# Side-chain replacements in a minibinder against a Cro/C1-type HTH domain

The target was a Cro/C1-type helix-turn-helix (HTH) domain from Peptostreptococcaceae.

Target sequence: MNLNLLKRTRMYKGYQQYEVADGIGLTRQTYNYKENGKSSFNIDELTRIVLFLNLTFNEVNEIFFDNVISK

Starting binder sequence: SPFNFPNGKLEARSADGSRSVVLTRESVSFDEGETTYRILEAQEMAEGVLSLKLLDKKGEPWSALFMIPSEKRVEVKIQNVDDESDSRQLVFQ

The predicted pose of the binder on its target:
């Protein structure tokens, strides 16, 4: 998982960490820990991130799958 | 519908042919049925991105994220909901 790209994508879309945390049902601290690599997102959390940030196929591929799937 | 596949199913194999997946409206099967899950819920998150809630034969819940480009390449992240260390990522080309 490319956490630096997740962070940049969140910021580009105009969200603070607490806004994403609230939108996906995590505390600010838990989201911060996971975005900084101190713990892992589970699949249900990844699903909620895709919905909240309205991620495209290419964004999911680059962030969650490290760009291993071609179009 | 995220399940609008030719013949009602999506089939894919790994590059060396040793692994396989079949996805239908009702189930996900790996490796010619060696591992099979019933689909409880499916949601298309974006074009080609499918989120599934699954039940295995033991009745344990699993979550999966499918990446399905139009050329039948598939990557899957799958994880046991109650044991997050029981997870895998599989690539089918």
């Amino acid at each position: 998982m490319n956490l630096n790209l997740l962070k940049r994508t969140r910021m580009y879309k105009g969200y603070q960490q607490y806004e994403v945390a609230d939108g996906i049902g995590l505390t600010r601290q838990t989201y911060n820990y996971k975005e900084n690599g101190k713990s892992s997102f589970n699949i249900d959390e990844l699903t909620r991130i895709v919905l909240f940030l309205n991620l495209t196929f290419n964004e999911v591929n680059e962030i969650f799958f490290d760009n291993v799937i071609s179009k | 519908s995220p399940f609008n596949f030719p013949n009602g199913k999506l089939e894919a194999r790994s590059a060396d042919g040793s692994r396989s997946v079949v996805l239908t409206r009702e189930s996900v099967s790996f490796d010619e049925g060696e591992t099979t899950y019933r689909i409880l819920e499916a949601q298309e998150m974006a074009e080609g991105v499918l989120s599934l809630k699954l039940l295995d034969k033991k009745g344990e819940p699993w979550s999966a994220l499918f990446m399905i480009p139009s050329e039948k390449r598939v990557e899957v992240k799958i994880q046991n909901v109650d044991d997050e260390s029981d997870s895998r990522q599989l690539v089918f080309q």

All structures and binding effects described here were predicted by computation, and none was measured.

## The central strands and the target helices

The first variant combined M45L and M67L. Binder M45, on strand 4, had rested against target T47, V50 and L51, and binder M67, on strand 6, against target F57, V60, N61, F65 and I69. The predicted consequence was stronger binding. The leucines kept these partners except I69, and binder L65 gained target F64, although peripheral contacts with target T56 and I69 lapsed. Leucine may have suited these largely nonpolar patches by being less flexible than methionine, but neither replacement could be credited alone. This variant became the template, the best design so far and the basis for further replacements.

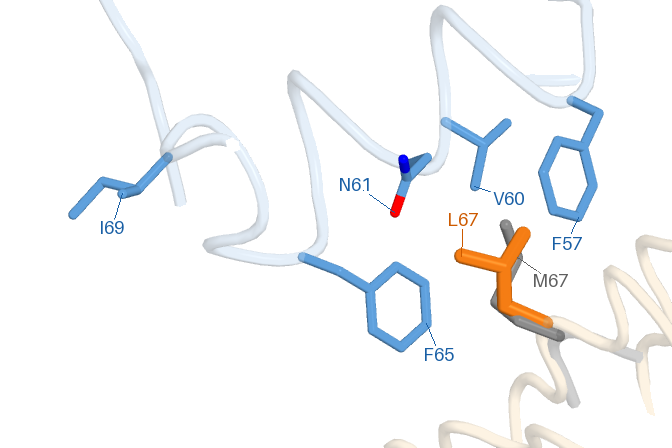
Binder M67L beside target F57, V60, N61, F65 and I69, with the old side chain gray, the new one orange and target residues blue. In every panel, a dashed line is a polar contact in that particular model; only those that persist from model to model count as bonds in the text.

L45P and L67Y then replaced both leucines, which had covered the patches around target V50 and V60, respectively. Predicted recognition of the target was poorer than in the template. Binder P45 kept the same partners, but Y67 lost target V60, and binder V49 lost target F57, despite new contacts elsewhere. Proline may have disturbed the strand, or tyrosine may have been too bulky.

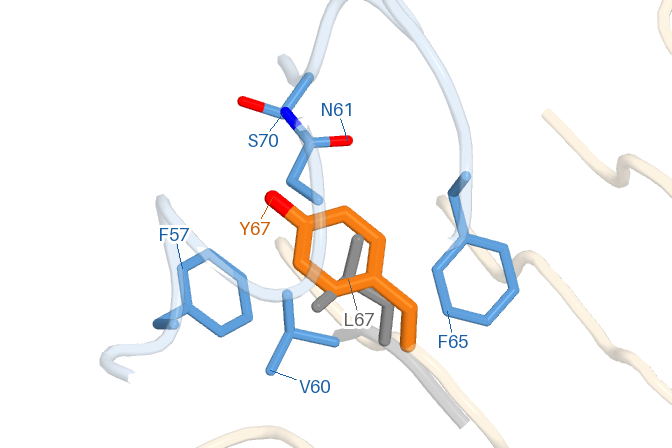
Binder L67Y with target F57, V60, N61, F65 and S70.

P69A replaced a strand 6 proline that had lain against target F57. Set against the template, the variant showed superior predicted binding. Alanine only grazed target F57, I69 and S70, while binder E75 and V91 gained contact with target V68. Removing proline, which lacks a backbone amide hydrogen, plausibly let the sheet settle against the target. P69A was carried into the template.

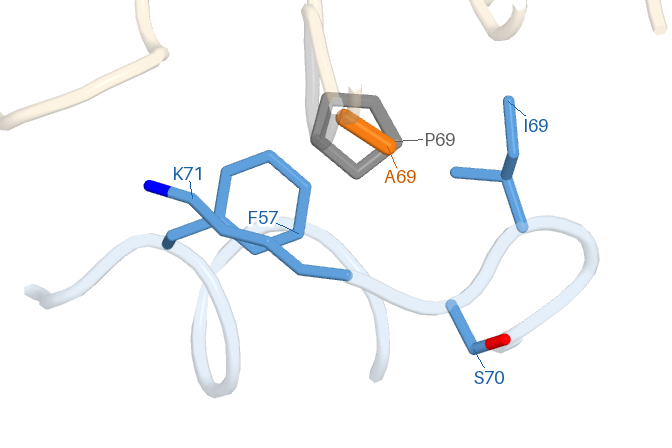
Binder P69A with target F57, I69, S70 and K71.

L45W was paired with Q79T on strand 7. Binder L45 had touched target T47, V50 and L51, while binder Q79 had met target N42 and I43 and hydrogen-bonded to the latter's backbone. The model suggested that the pair left affinity far lower than before. Tryptophan retained the leucine's partners, but threonine lost N42 and the backbone bond, and binder S51 no longer packed against target T47. Either the missing bond or crowding by tryptophan could have been responsible.

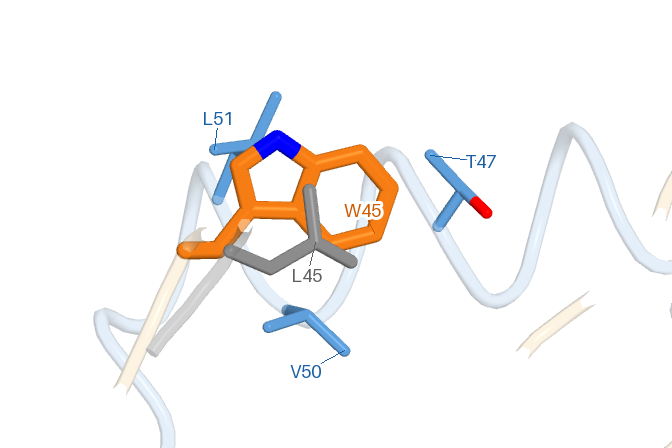
Binder L45W with target T47, V50 and L51.

A46Q lengthened a strand 4 residue that had only brushed target L55, T56 and F57. The computed consequence was essentially preserved binding. Glutamine hydrogen-bonded to target N54 and the backbone of target L55, against which it also packed. Such bonds at an interface edge may only repay the cost of displacing water, and the template kept alanine.

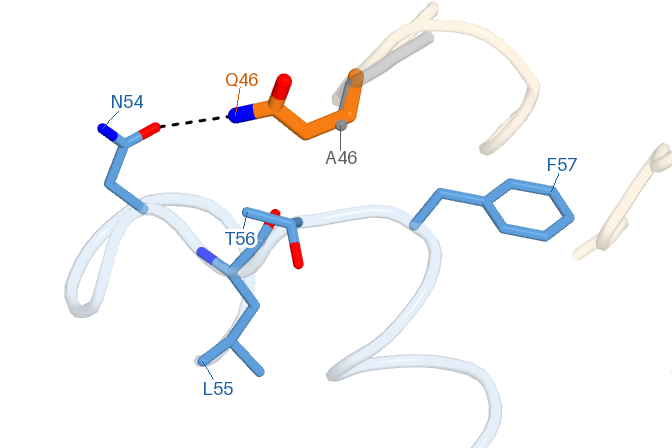
Binder A46Q with target N54, L55, T56 and F57.

A64F enlarged a strand 6 residue in marginal contact with target I43. In this variant, modelled recognition was about equal to that of the template. Although binder Q89 gained target F65, the new ring scarcely engaged I43, suggesting that it added little buried surface. It was not retained.

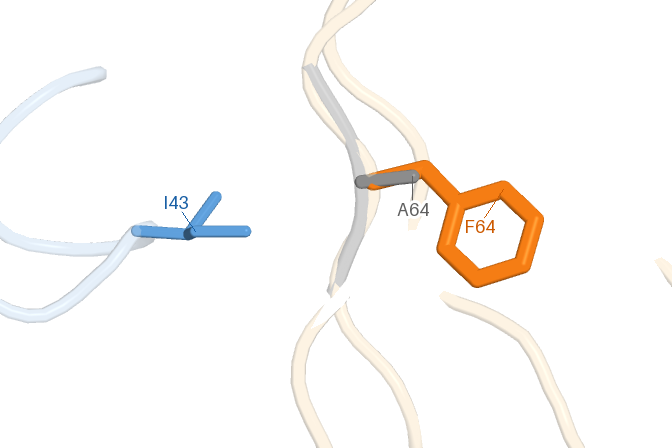
Binder A64F near target I43.

L45H and S51H altered neighbouring strands. Binder L45 had covered target T47, V50 and L51, and binder S51 had touched and hydrogen-bonded to the same threonine. Compared with the template, predicted binding was inferior. Binder H45 kept only T47, while H51 exchanged the threonine bond for one to target D44. Lost nonpolar coverage was a likely cause, though the changed bond may also have mattered.

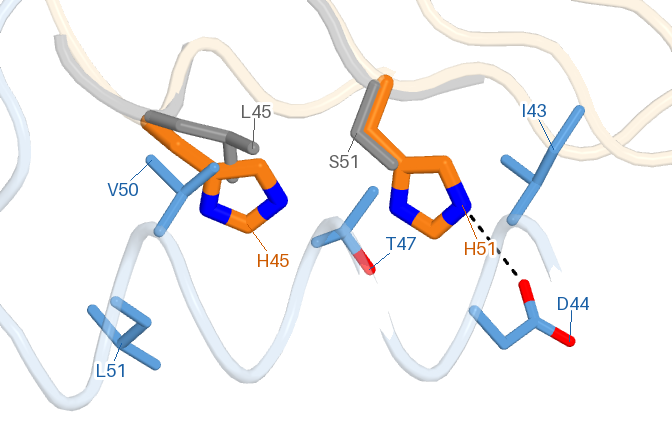
Binder L45H and S51H with target I43, D44, T47, V50 and L51.

## The surface around target F57

L67Y was next combined with A69H. Binder L67 had contacted target F57, V60, N61 and F65, whereas binder A69 had skimmed target F57, I69 and S70. The model placed affinity far below that of the template. Tyrosine kept the leucine's partners and bonded to the F57 backbone, and histidine made only glancing contacts. Binder R73 lost its bond to the target S70 backbone, and binder V91 lost target V68, so the larger residues may have displaced that target loop.

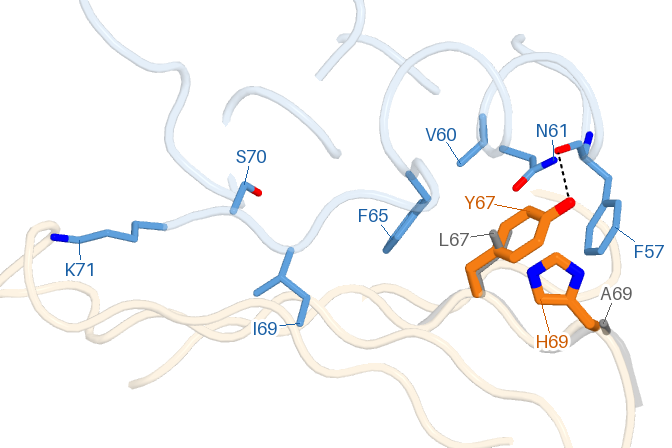
Binder L67Y and A69H with target F57, V60, N61, F65, I69, S70 and K71.

E47P changed a binder loop residue that had hardly reached target F57. Its predicted consequence was binding of about the same strength. Proline stayed equally peripheral, and binder Q89 gained target F65. The loop apparently accommodated the constraint without benefiting from it, and the template was unchanged.

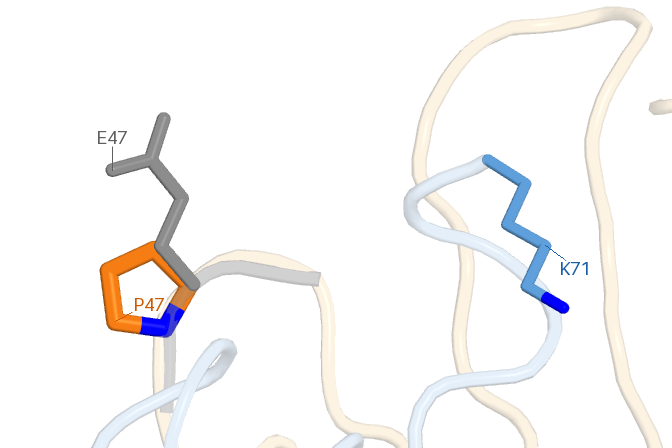
Binder E47P with target K71.

G48S added a side chain at the next loop position, also at the fringe of target F57. Predicted recognition roughly matched that of the template. Serine leaned on F57 and hydrogen-bonded to target K71, gains perhaps offset by the loss of glycine's backbone freedom. Glycine was kept.

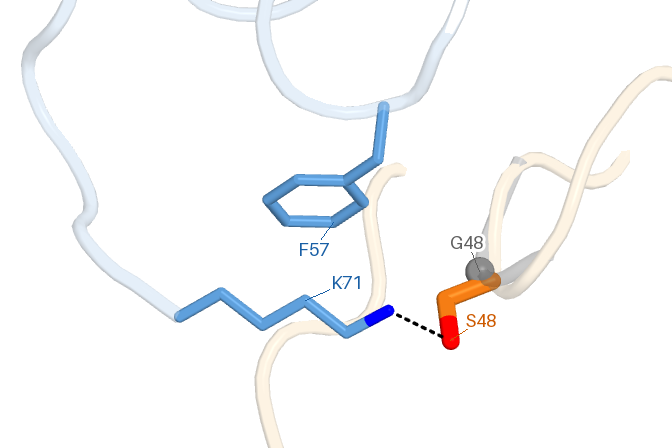
Binder G48S with target F57 and K71.

L52I, at a strand 5 position without a steady target partner, accompanied A69E, where alanine had lightly touched target F57, I69 and S70. Set against the template, the variant was practically indistinguishable in computed binding. Isoleucine remained uninvolved, and glutamate met F57. Binder R73 and E75 bonded to target N61 and N67, respectively, while contacts with target S70 and V68 were lost. These exchanges may have cancelled, and neither replacement was adopted.

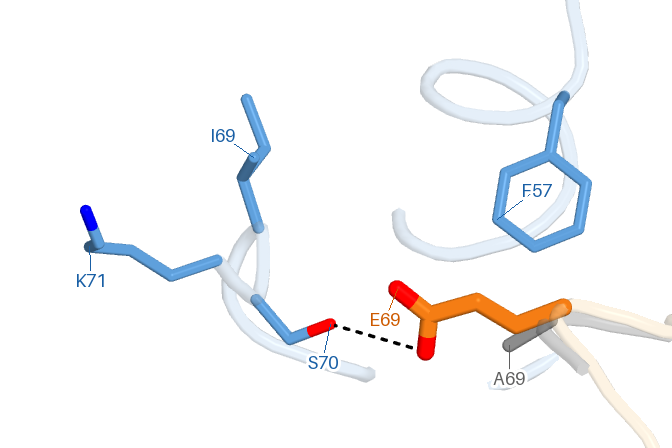
Binder A69E with target F57, I69, S70 and K71.

## The nonpolar centre and its margins

L67D and E75D placed aspartates where binder L67 had met target F57, V60, N61 and F65, and binder E75, on strand 7, had met target F65 and V68. The model suggested that affinity fell. Binder D67 hydrogen-bonded to N61 but lost V60, and binder D75 bonded to target N67 but lost V68. Burying a charge beside the target's phenylalanines probably cost more than the new bonds returned, although the replacements were not tested separately.

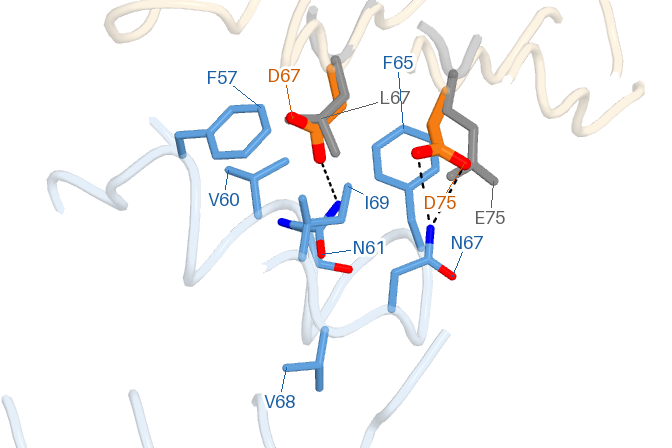
Binder L67D and E75D with target F57, V60, N61, F65, N67, V68 and I69.

E75N shortened and neutralised the glutamate lying against target F65 and V68. The predicted consequence was largely unaltered binding. Asparagine kept F65 and reached target I69 instead of V68, which suggested that the charge was dispensable. The template retained glutamate.

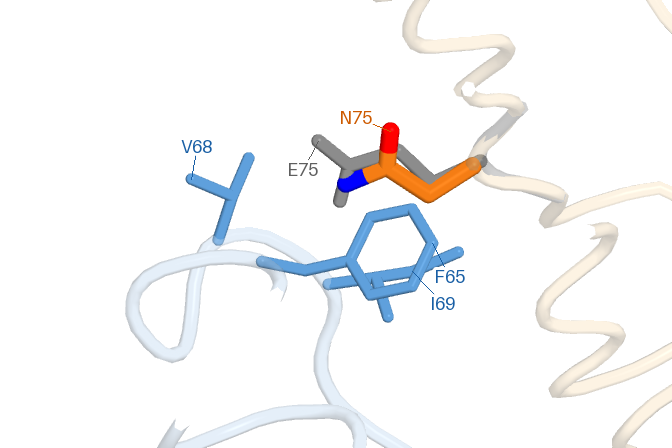
Binder E75N with target F65, V68 and I69.

S63V and Q79F made two polar positions nonpolar. Both binder residues had touched target I43, with S63 on strand 6 bonding to target D44 and Q79 to the I43 backbone. Modelled recognition was poorer than in the template. Valine made only faint contact, and phenylalanine lay against target N42, I43 and D44. Both hydrogen bonds disappeared, as did some packing elsewhere, suggesting that this margin preferred polar partners.

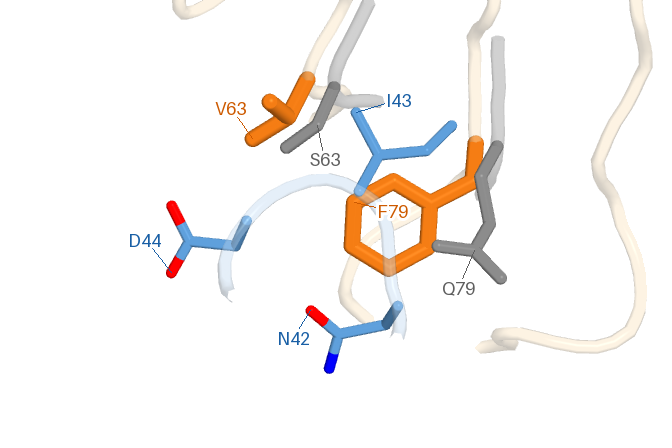
Binder Q79F and S63V with target N42, I43 and D44.

E47W placed a large ring where the loop glutamate had just grazed target F57. In comparison with the template, predicted binding was about the same. Tryptophan and binder A69 both settled against F57, and the contacts did not explain why this brought no gain. The replacement was not carried forward.

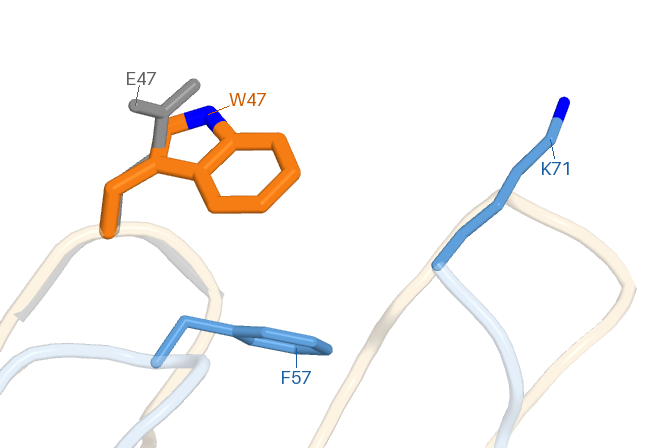
Binder E47W with target F57 and K71.

L67Y and E75W replaced the leucine facing target F57, V60, N61 and F65 and the glutamate facing target F65 and V68. According to the model, they left affinity far lower than before. Both aromatic residues kept those partners and added target I69, while binder V91 lost target V68. Crowding was plausible, since every variant containing L67Y fared worse, but that replacement was never examined alone.

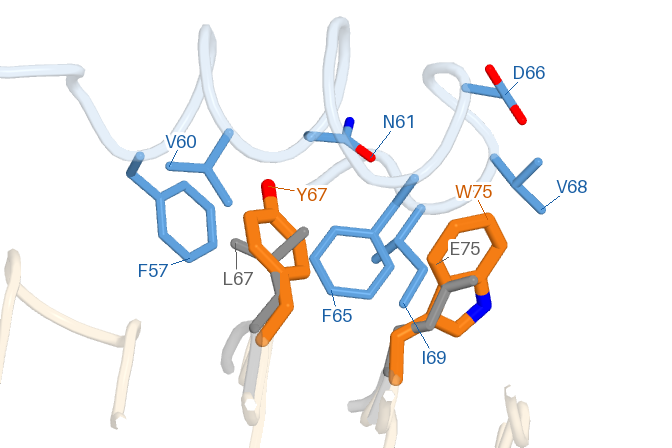
Binder L67Y and E75W with target F57, V60, N61, F65, D66, V68 and I69.

## The interface as a whole

The best design carried M45L, M67L and P69A. Its interface was predicted with confidence, and its computed binding was far better than that of the starting design.

Final binder sequence: SPFNFPNGKLEARSADGSRSVVLTRESVSFDEGETTYRILEAQELAEGVLSLKLLDKKGEPWSALFLIASEKRVEVKIQNVDDESDSRQLVFQ

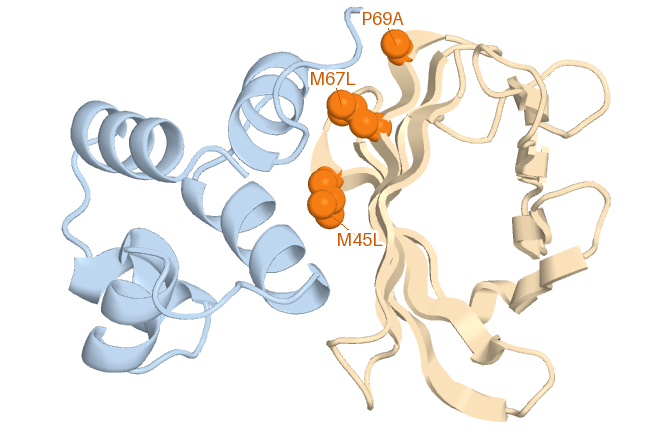
The final complex, with the target pale blue, the binder pale orange and the side chains of M45L, M67L and P69A as orange spheres.

The predictions favored a sheet presenting medium-sized aliphatic side chains to the target helices: binder L45 against target T47, V50 and L51, and binder V49, L65 and L67 across target F57, V60, F64 and F65. At binder position 69 they favored alanine over proline, with glutamate apparently tolerated.

Around this centre, they favored keeping polar side chains at binder S51, S63 and Q79, which bonded to target T47, D44 and the I43 backbone, respectively. Binder R73, K77 and E84 supplied further hydrogen bonds but were not varied. Extra contacts from binder positions 46 to 48 brought no predicted gain.

Judging from paired replacements, the features to avoid in the binder were proline, histidine or tryptophan at 45, tyrosine or aspartate at 67, and side chains that gave up the original hydrogen bonds at 51, 63 or 79.